# Mutating a nanobody against an XRE family transcriptional regulator

The starting design is a nanobody (VHH) modelled against a mostly helical patch of its target, an XRE family transcriptional regulator from Bacteroidales. All structures and outcomes here are computed, not measured, and may be mistaken.

Target sequence: MTNISDRIAILIKEKGISTRALEQAIGCSNGVISRCISKGTDISSLWVSKIIEIHNDINPTWLLTGKGDIYYNTSSTTTQTTELSSLLALIREKEEIIREQDREIGRLEERIRQMTIEKEKHVSDAPISGTANVG

Starting design: QVQLQESGGGLVQAGGSLRLSCAASGYISDFLSVGWYRQAPGKEREFVAAIFGSGLIYYADSVKGRFTISRDNAKNTVYLQMNSLKPEDTAVYYCAAEDADGDYYSYWGQGTQVTVSS

This is the structural model for those sequences.
């Protein structure tokens, strides 16, 4: 079973490009891809993402896992786009929940502030004795 | 500086065999890859086979099972054994290498003609 560095080497040959050309296209530092291929080291997900973006006919599942065909067909591209849209919708839903929680926190903070103001009014009306300390 | 010299091309009948050689002026294990490409008249240059410094070997589907790439480190030479040749294998075959160190470069030989007659 190939590892990801092997699959990147295969991709370069399948595309008919040089390793240097790939590095230039994705914008990584000189030697990042060549060292990955020569040493078998892991590569940052940033660079894997840019490889897939530029070579969008390559199957991301094959590149990341070695499973499936090297080339991505049209159905798979459509499915991947749909899944991204679903994830974005979920993110927006969670952001809405966070905003609602923030509003609730704000309400509770204001209530605490009002209770502090009411307590200060009652101390002003009461004789000087005892503490108004409350936990 | 790396220089590549191909040899072993020629005319052969369909079903026959040829062995191409690529002699390199630098140490081959310093290369990221050494491999073979081919270009038939009126077609784009296409990948045939490569061997990487890591030991990975990869073949184009069109030649898998018929061609074998190998290297001889003592002779600083990469070979392409081509068996069961077909007329569609007719092309100029190029050796190419990528340097793994520092400022890497792609190096290409001048090519050797392989002609497969029916």
């Amino acid at each position: 079973m190939t590892n990801i560095s092997d699959r990147i080497a295969i991709l370069i040959k399948e595309k008919g490009i040089s390793t240097r050309a790939l590095e230039q296209a994705i914008g990584c530092s000189n030697g990042v891809i060549s060292r990955c291929i020569s040493k078998g080291t892991d590569i940052s997900s940033l660079w894997v993402s840019k490889i897939i973006e530029i070579h969008n006919d390559i199957n991301p599942t094959w590149l990341l896992t070695g499973k499936g065909d090297i080339y991505y067909n049209t159905s798979s591209t459509t499915t991947q786009t749909t899944e991204l849209s679903s994830l974005l919708a979920l993110i927006r839903e969670k952001e809405e929940i966070i905003r609602e929680q923030d509003r609730e926190i704000g309400r509770l903070e204001e209530r605490i502030r009002q209770m502090t103001i009411e307590k200060e009014k009652h101390v002003s009306d009461a004789p000087i004795s005892g503490t108004a300390n409350v936990g | 500086q790396v220089q590549l010299q191909e040899s072993g091309g020629g005319l052969v009948q369909a079903g026959g065999s040829l062995r191409l050689s690529c002699a390199a002026s630098g140490y081959i294990s310093d290369f990221l890859s050494v491999g073979w490409y081919r270009q038939a008249p009126g077609k784009e240059r296409e990948f045939v086979a490569a061997i990487f410094g890591s030991g990975l070997i990869y073949y184009a589907d069109s030649v898998k099972g018929r061609f074998t790439i190998s290297r001889d480190n003592a002779k600083n030479t990469v070979y392409l054994q081509m068996n069961s040749l077909k007329p569609e294998d007719t092309a100029v075959y190029y050796c190419a290498a990528e340097d793994a160190d520092g400022d890497y470069y792609s190096y290409w030989g001048q090519g050797t003609q392989v002609t497969v007659s029916s």

Residues are numbered sequentially along each chain, not by an antibody scheme, and every mutation is in the binder. Target K13 sits at the centre of the interface: binder E98 forms a salt bridge with it, S33 and Y37 hydrogen-bond to it, and F47, A50 and F52 pack around it.

In the binder's CDR2, F52 also meets target A9, L56 rests on target D6, and Y58 lies against target I10 and E14. CDR1's L32 covers target T19, S34, I37 and S38. In CDR3, E98 also contacts target S18 and T19, D103 hydrogen-bonds to target N30, and Y104 leans on target R20.

Step 1. What does S106I, a polar-to-hydrophobic change in CDR3, do? Prediction: It ranks better and becomes the current lead. Serine and isoleucine both only graze target S18, so direct contact does not explain the gain. The effect may be indirect, as binder Y104 takes over from E98 in packing against that serine.

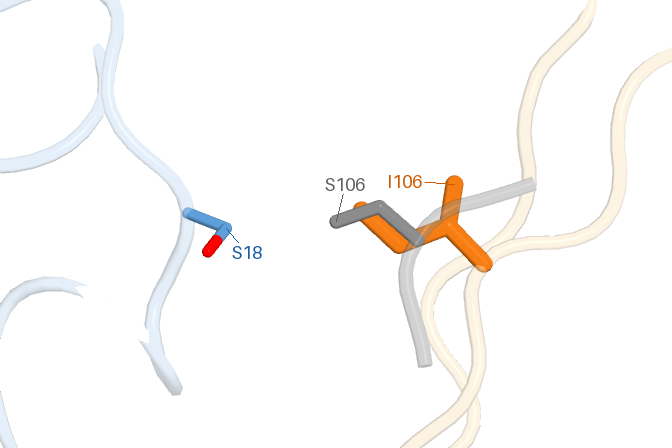
S106I beside target S18, with the old side chain gray, the new one orange and the target blue. In every panel, a dashed line is a polar contact in that particular model; the description keeps to bonds found in a majority of the models.

Step 2. How does A100L, which enlarges a CDR3 side chain, fare? Prediction: The variant ranks worse. Alanine brushes target S34, whereas leucine brushes target S38. Binder L32 loses target S34, and binder Y104 moves onto it, leaving target S18 and a hydrogen bond to the T19 backbone. The added bulk seems to disturb its neighbours.

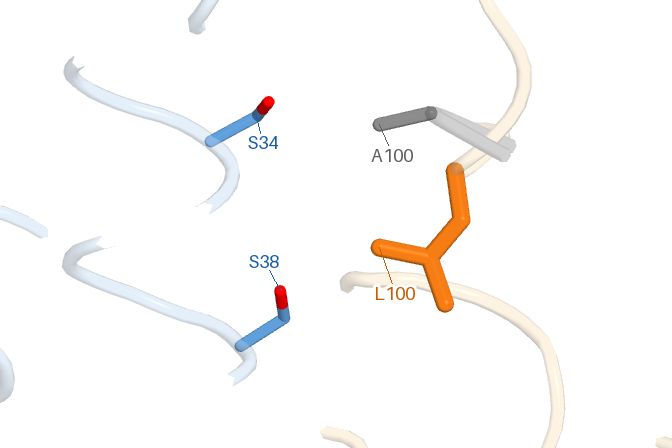
A100L with target S34 and S38.

Step 3. What follows from F52I in CDR2? Prediction: It ranks worse than the current lead. Phenylalanine spans target A9, K13 and I37, while isoleucine keeps A9 and K13 but misses I37. The longer, flat ring probably bridges this nonpolar surface better than a branched chain.

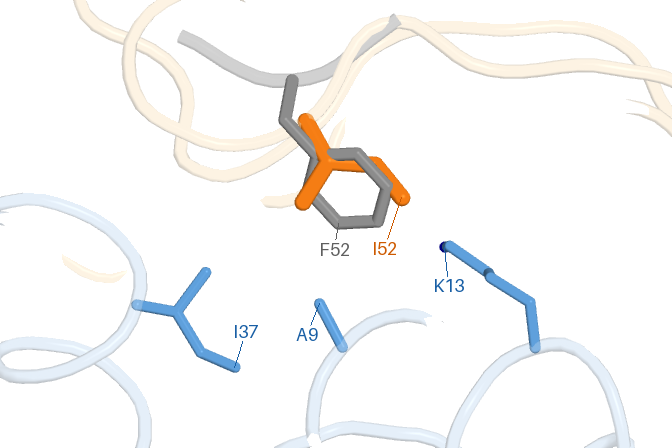
F52I with target A9, K13 and I37.

Step 4. Where does D101Y, trading a CDR3 charge for a ring, place the design? Prediction: The ranking is about the same, and the mutation is not kept. Neither side chain makes lasting contact with the target, which may be why their chemistry matters little.

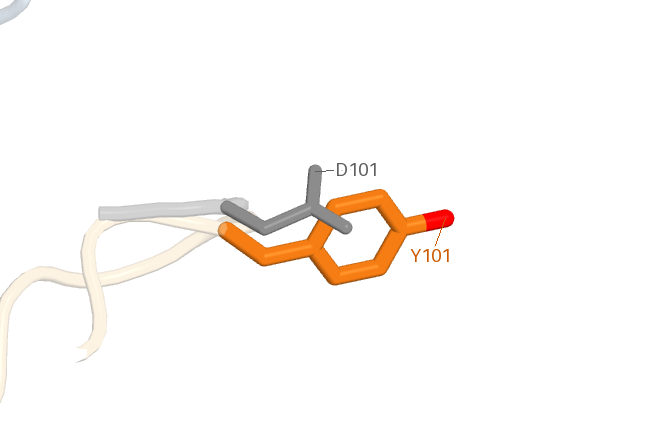
D101Y, with no target residue near enough to draw.

Step 5. What happens with Y104Q in CDR3? Prediction: This one ranks worse. Tyrosine lies across target S18, T19 and R20 and hydrogen-bonds to the T19 backbone. Glutamine retains only R20 and bonds to target E23, while binder I106 settles against target S18. The new contacts apparently cannot replace the ring's broad coverage.

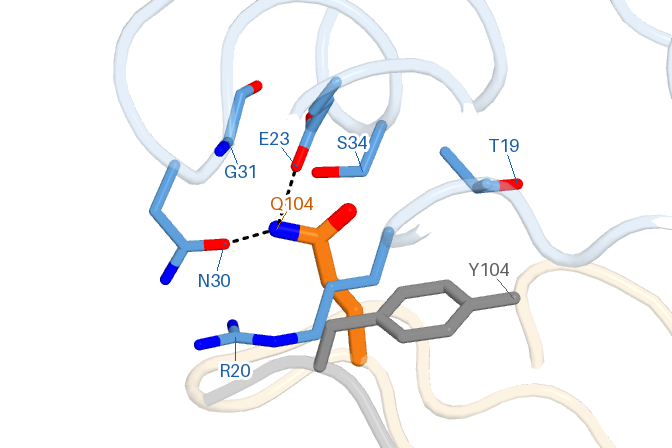
Y104Q, with the old binder laid onto the new pose, near target T19, R20 and E23.

Step 6. How does the CDR2 pair F52L/Y58F compare? Prediction: It ranks far worse. No reliable pose emerges, so the new contacts are unknown. The pair removes the ring that reaches target I37 and the hydroxyl that bonds to target E14. Either loss could matter, and this step cannot separate them.

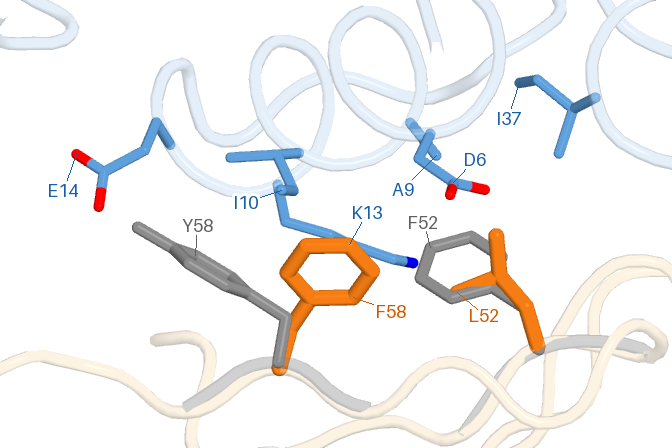
F52L/Y58F laid onto the earlier design's pose, near target A9, I10, K13, E14 and I37.

Step 7. What is the effect of Y104F, which keeps the ring without its hydroxyl? Prediction: The design ranks worse. Phenylalanine packs against target R20 and S34, giving up S18, T19 and the backbone hydrogen bond. Binder F52 also loses target I37, although binder L56 gains target I10 and binder I106 gains target S18. The hydroxyl may help position the ring.

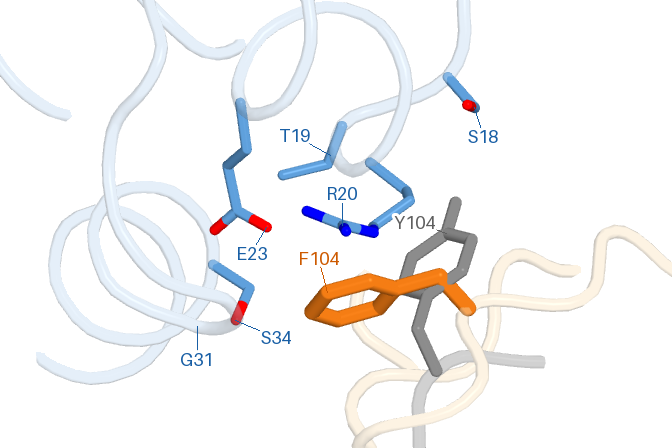
Y104F with target S18, T19, R20 and S34.

Step 8. What comes of L56T in CDR2? Prediction: It ranks far worse than the current lead. Leucine rests on target D6, but the threonine variant cannot be placed with confidence. A shorter, more polar side chain plausibly offers too little surface to this helix.

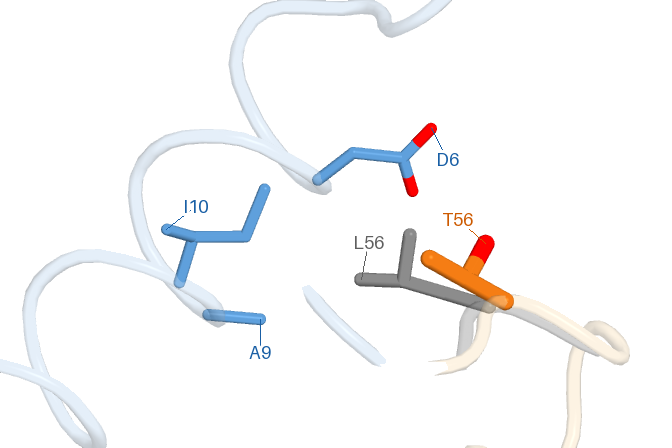
L56T laid onto the earlier design's pose, with target D6, A9 and I10.

Step 9. How does S29E/L56F, changing CDR1 and CDR2, fare? Prediction: The pair ranks better and joins S106I in the current lead. Binder position 29 has no stable target contact before or after. F56 extends leucine's contact with target D6 to T2, A9 and I10, making it the likelier contributor, though neither mutation is tested alone. Binder S54 gains hydrogen bonds to the backbone of target I37 and S38, and the binder's G102 backbone gains one to target R20. Binder E98 and Y104 lose theirs to target T19, suggesting those bonds are dispensable.

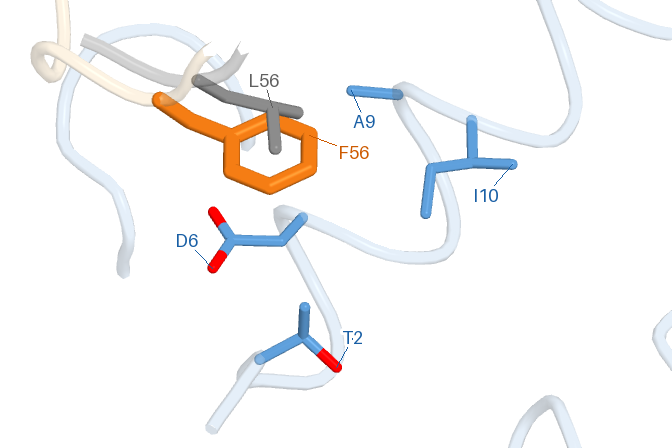
L56F with target T2, D6, A9 and I10.

Step 10. What do A100L/D101Y do together on this lead? Prediction: They rank far worse. A100 lightly touches target T19, R20 and S34; leucine skims target S34 and S38, and binder position 101 still has no steady partner. The pose shifts, and despite gains at binder S33 and E98, G102 loses its bond to target R20 and Y104 leaves target S18. Steps 2 and 4 point toward the leucine, though on an earlier lead.

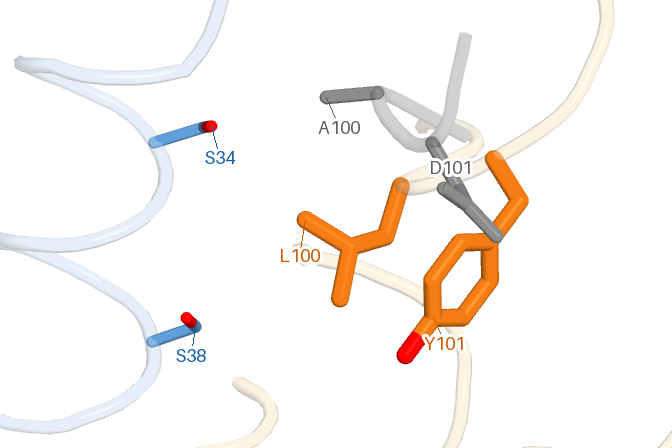
A100L/D101Y, with the old binder laid onto the new pose, beside target S34 and S38.

Step 11. Where does Y104S, with a small polar side chain, land? Prediction: Far worse than the current lead. Serine touches target R20 and bonds to its backbone, but lacks tyrosine's packing against target S18. The binder shifts, regaining hydrogen bonds to target K13 and T19 while its S54 loses those to target I37 and S38. Tyrosine may therefore help hold the whole pose.

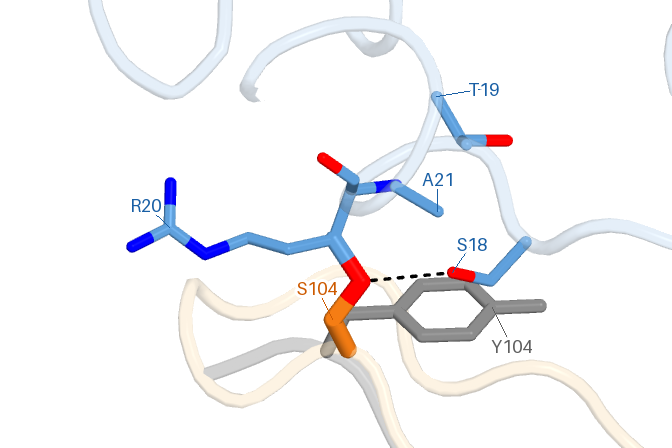
Y104S, with the old binder laid onto the new pose, by target S18, T19, R20 and A21.

Step 12. What results from F52V/G102R, in CDR2 and CDR3? Prediction: The combination ranks far worse. It yields no dependable pose. Valine is probably too short to span target A9, K13 and I37, and arginine puts a positive charge where glycine's backbone bonds to the positive target R20. Either or both could be responsible.

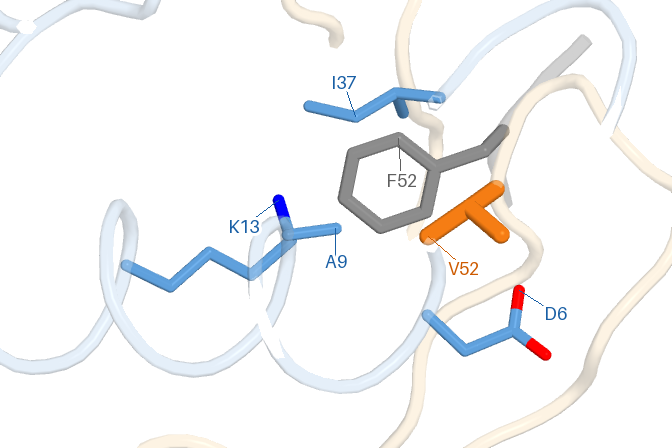
F52V with target D6, A9, K13 and I37.

Step 13. How do the adjacent CDR3 mutations D99E/A100L compare? Prediction: This variant ranks far worse. Binder position 99 makes no steady contact either way. Leucine goes beyond alanine's light touch, packing against target S34 and S38 and bonding to S34 through its own backbone, and binder E98 regains its bonds to target T19. However, the binder loses the S54 bond to target I37, the G102 bond to target R20 and Y104's packing against target S18. Those losses seem to outweigh the gains.

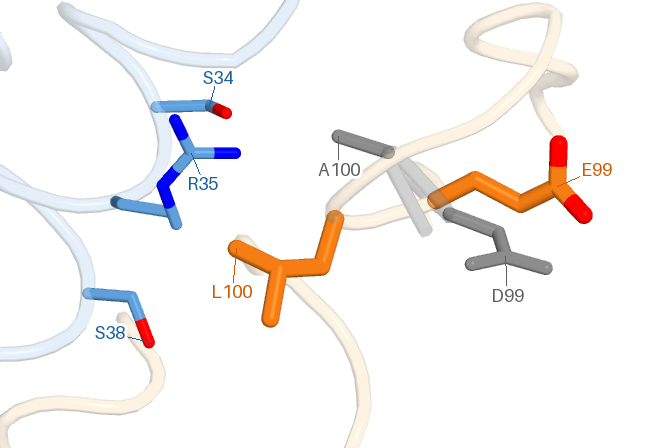
D99E/A100L, with the old binder laid onto the new pose, near target S34, R35 and S38.

Step 14. What about G102L/Y104S, both in CDR3? Prediction: The ranking is far worse. Leucine meets target N30 in place of glycine's backbone bond to target R20, and serine keeps R20 but not target S18. The pose shifts and bonds to target K13 and T19 return, as with Y104S alone, so the serine could be enough to explain the result.

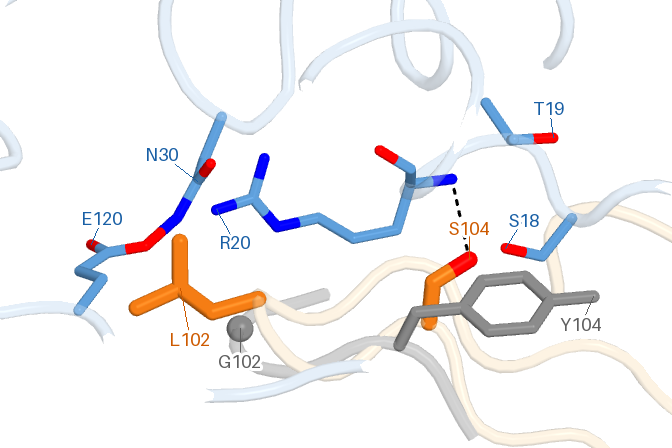
G102L/Y104S, with the old binder laid onto the new pose, near target S18, T19, R20 and N30.

Step 15. What does S33Q/Y104D, in CDR1 and CDR3, bring? Prediction: It ranks worse. Glutamine hydrogen-bonds to target K13, which serine only grazes, but binder E98 trades its salt bridge to that lysine for contacts with target S18 and T19. Aspartate touches target R20 without forming a salt bridge and loses target S18. Binder L32 also leaves target I37, and binder Y58 stops packing against target E14. Each mutation's share is unresolved.

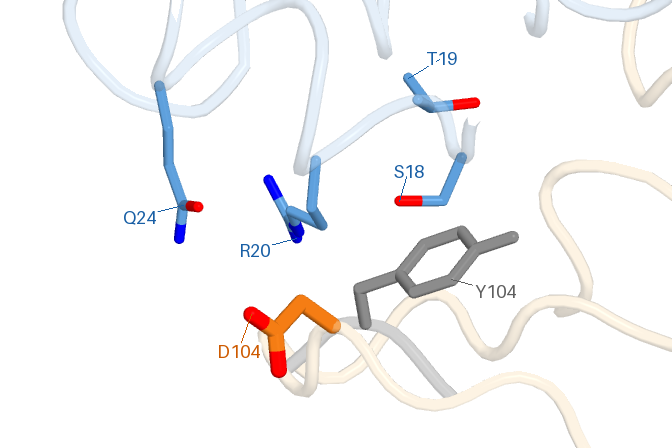
Y104D with target S18, T19, R20 and Q24.

The best design overall carries S29E/L56F/S106I. It ranks far better than the start, and its interface is predicted with confidence.

Final design: QVQLQESGGGLVQAGGSLRLSCAASGYIEDFLSVGWYRQAPGKEREFVAAIFGSGFIYYADSVKGRFTISRDNAKNTVYLQMNSLKPEDTAVYYCAAEDADGDYYIYWGQGTQVTVSS

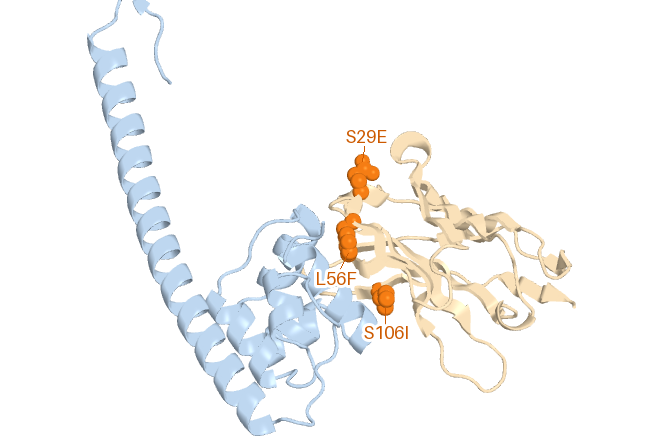
The final complex, with the target pale blue, the binder pale orange and the side chains that differ from the start as orange spheres.

The predictions favor a binder that encloses target K13 with an acidic E98, a hydrogen-bonding Y37 and the rings of F47, F52 and Y58. They favor an aromatic CDR2, with F52 reaching target I37, F56 covering target T2, D6, A9 and I10, and Y58 bonding to target E14. Binder L32 adds nonpolar packing, and S54 bonds to the target backbone. In CDR3 they favor alanine over leucine at 100, isoleucine over serine at 106, and tyrosine at 104 against target S18 and R20. Glycine at 102 appears worth keeping, though it is only changed in pairs. They disfavor smaller side chains at binder positions 52 and 56, every replacement tried at 104, and new local contacts that cost the binder its hold elsewhere.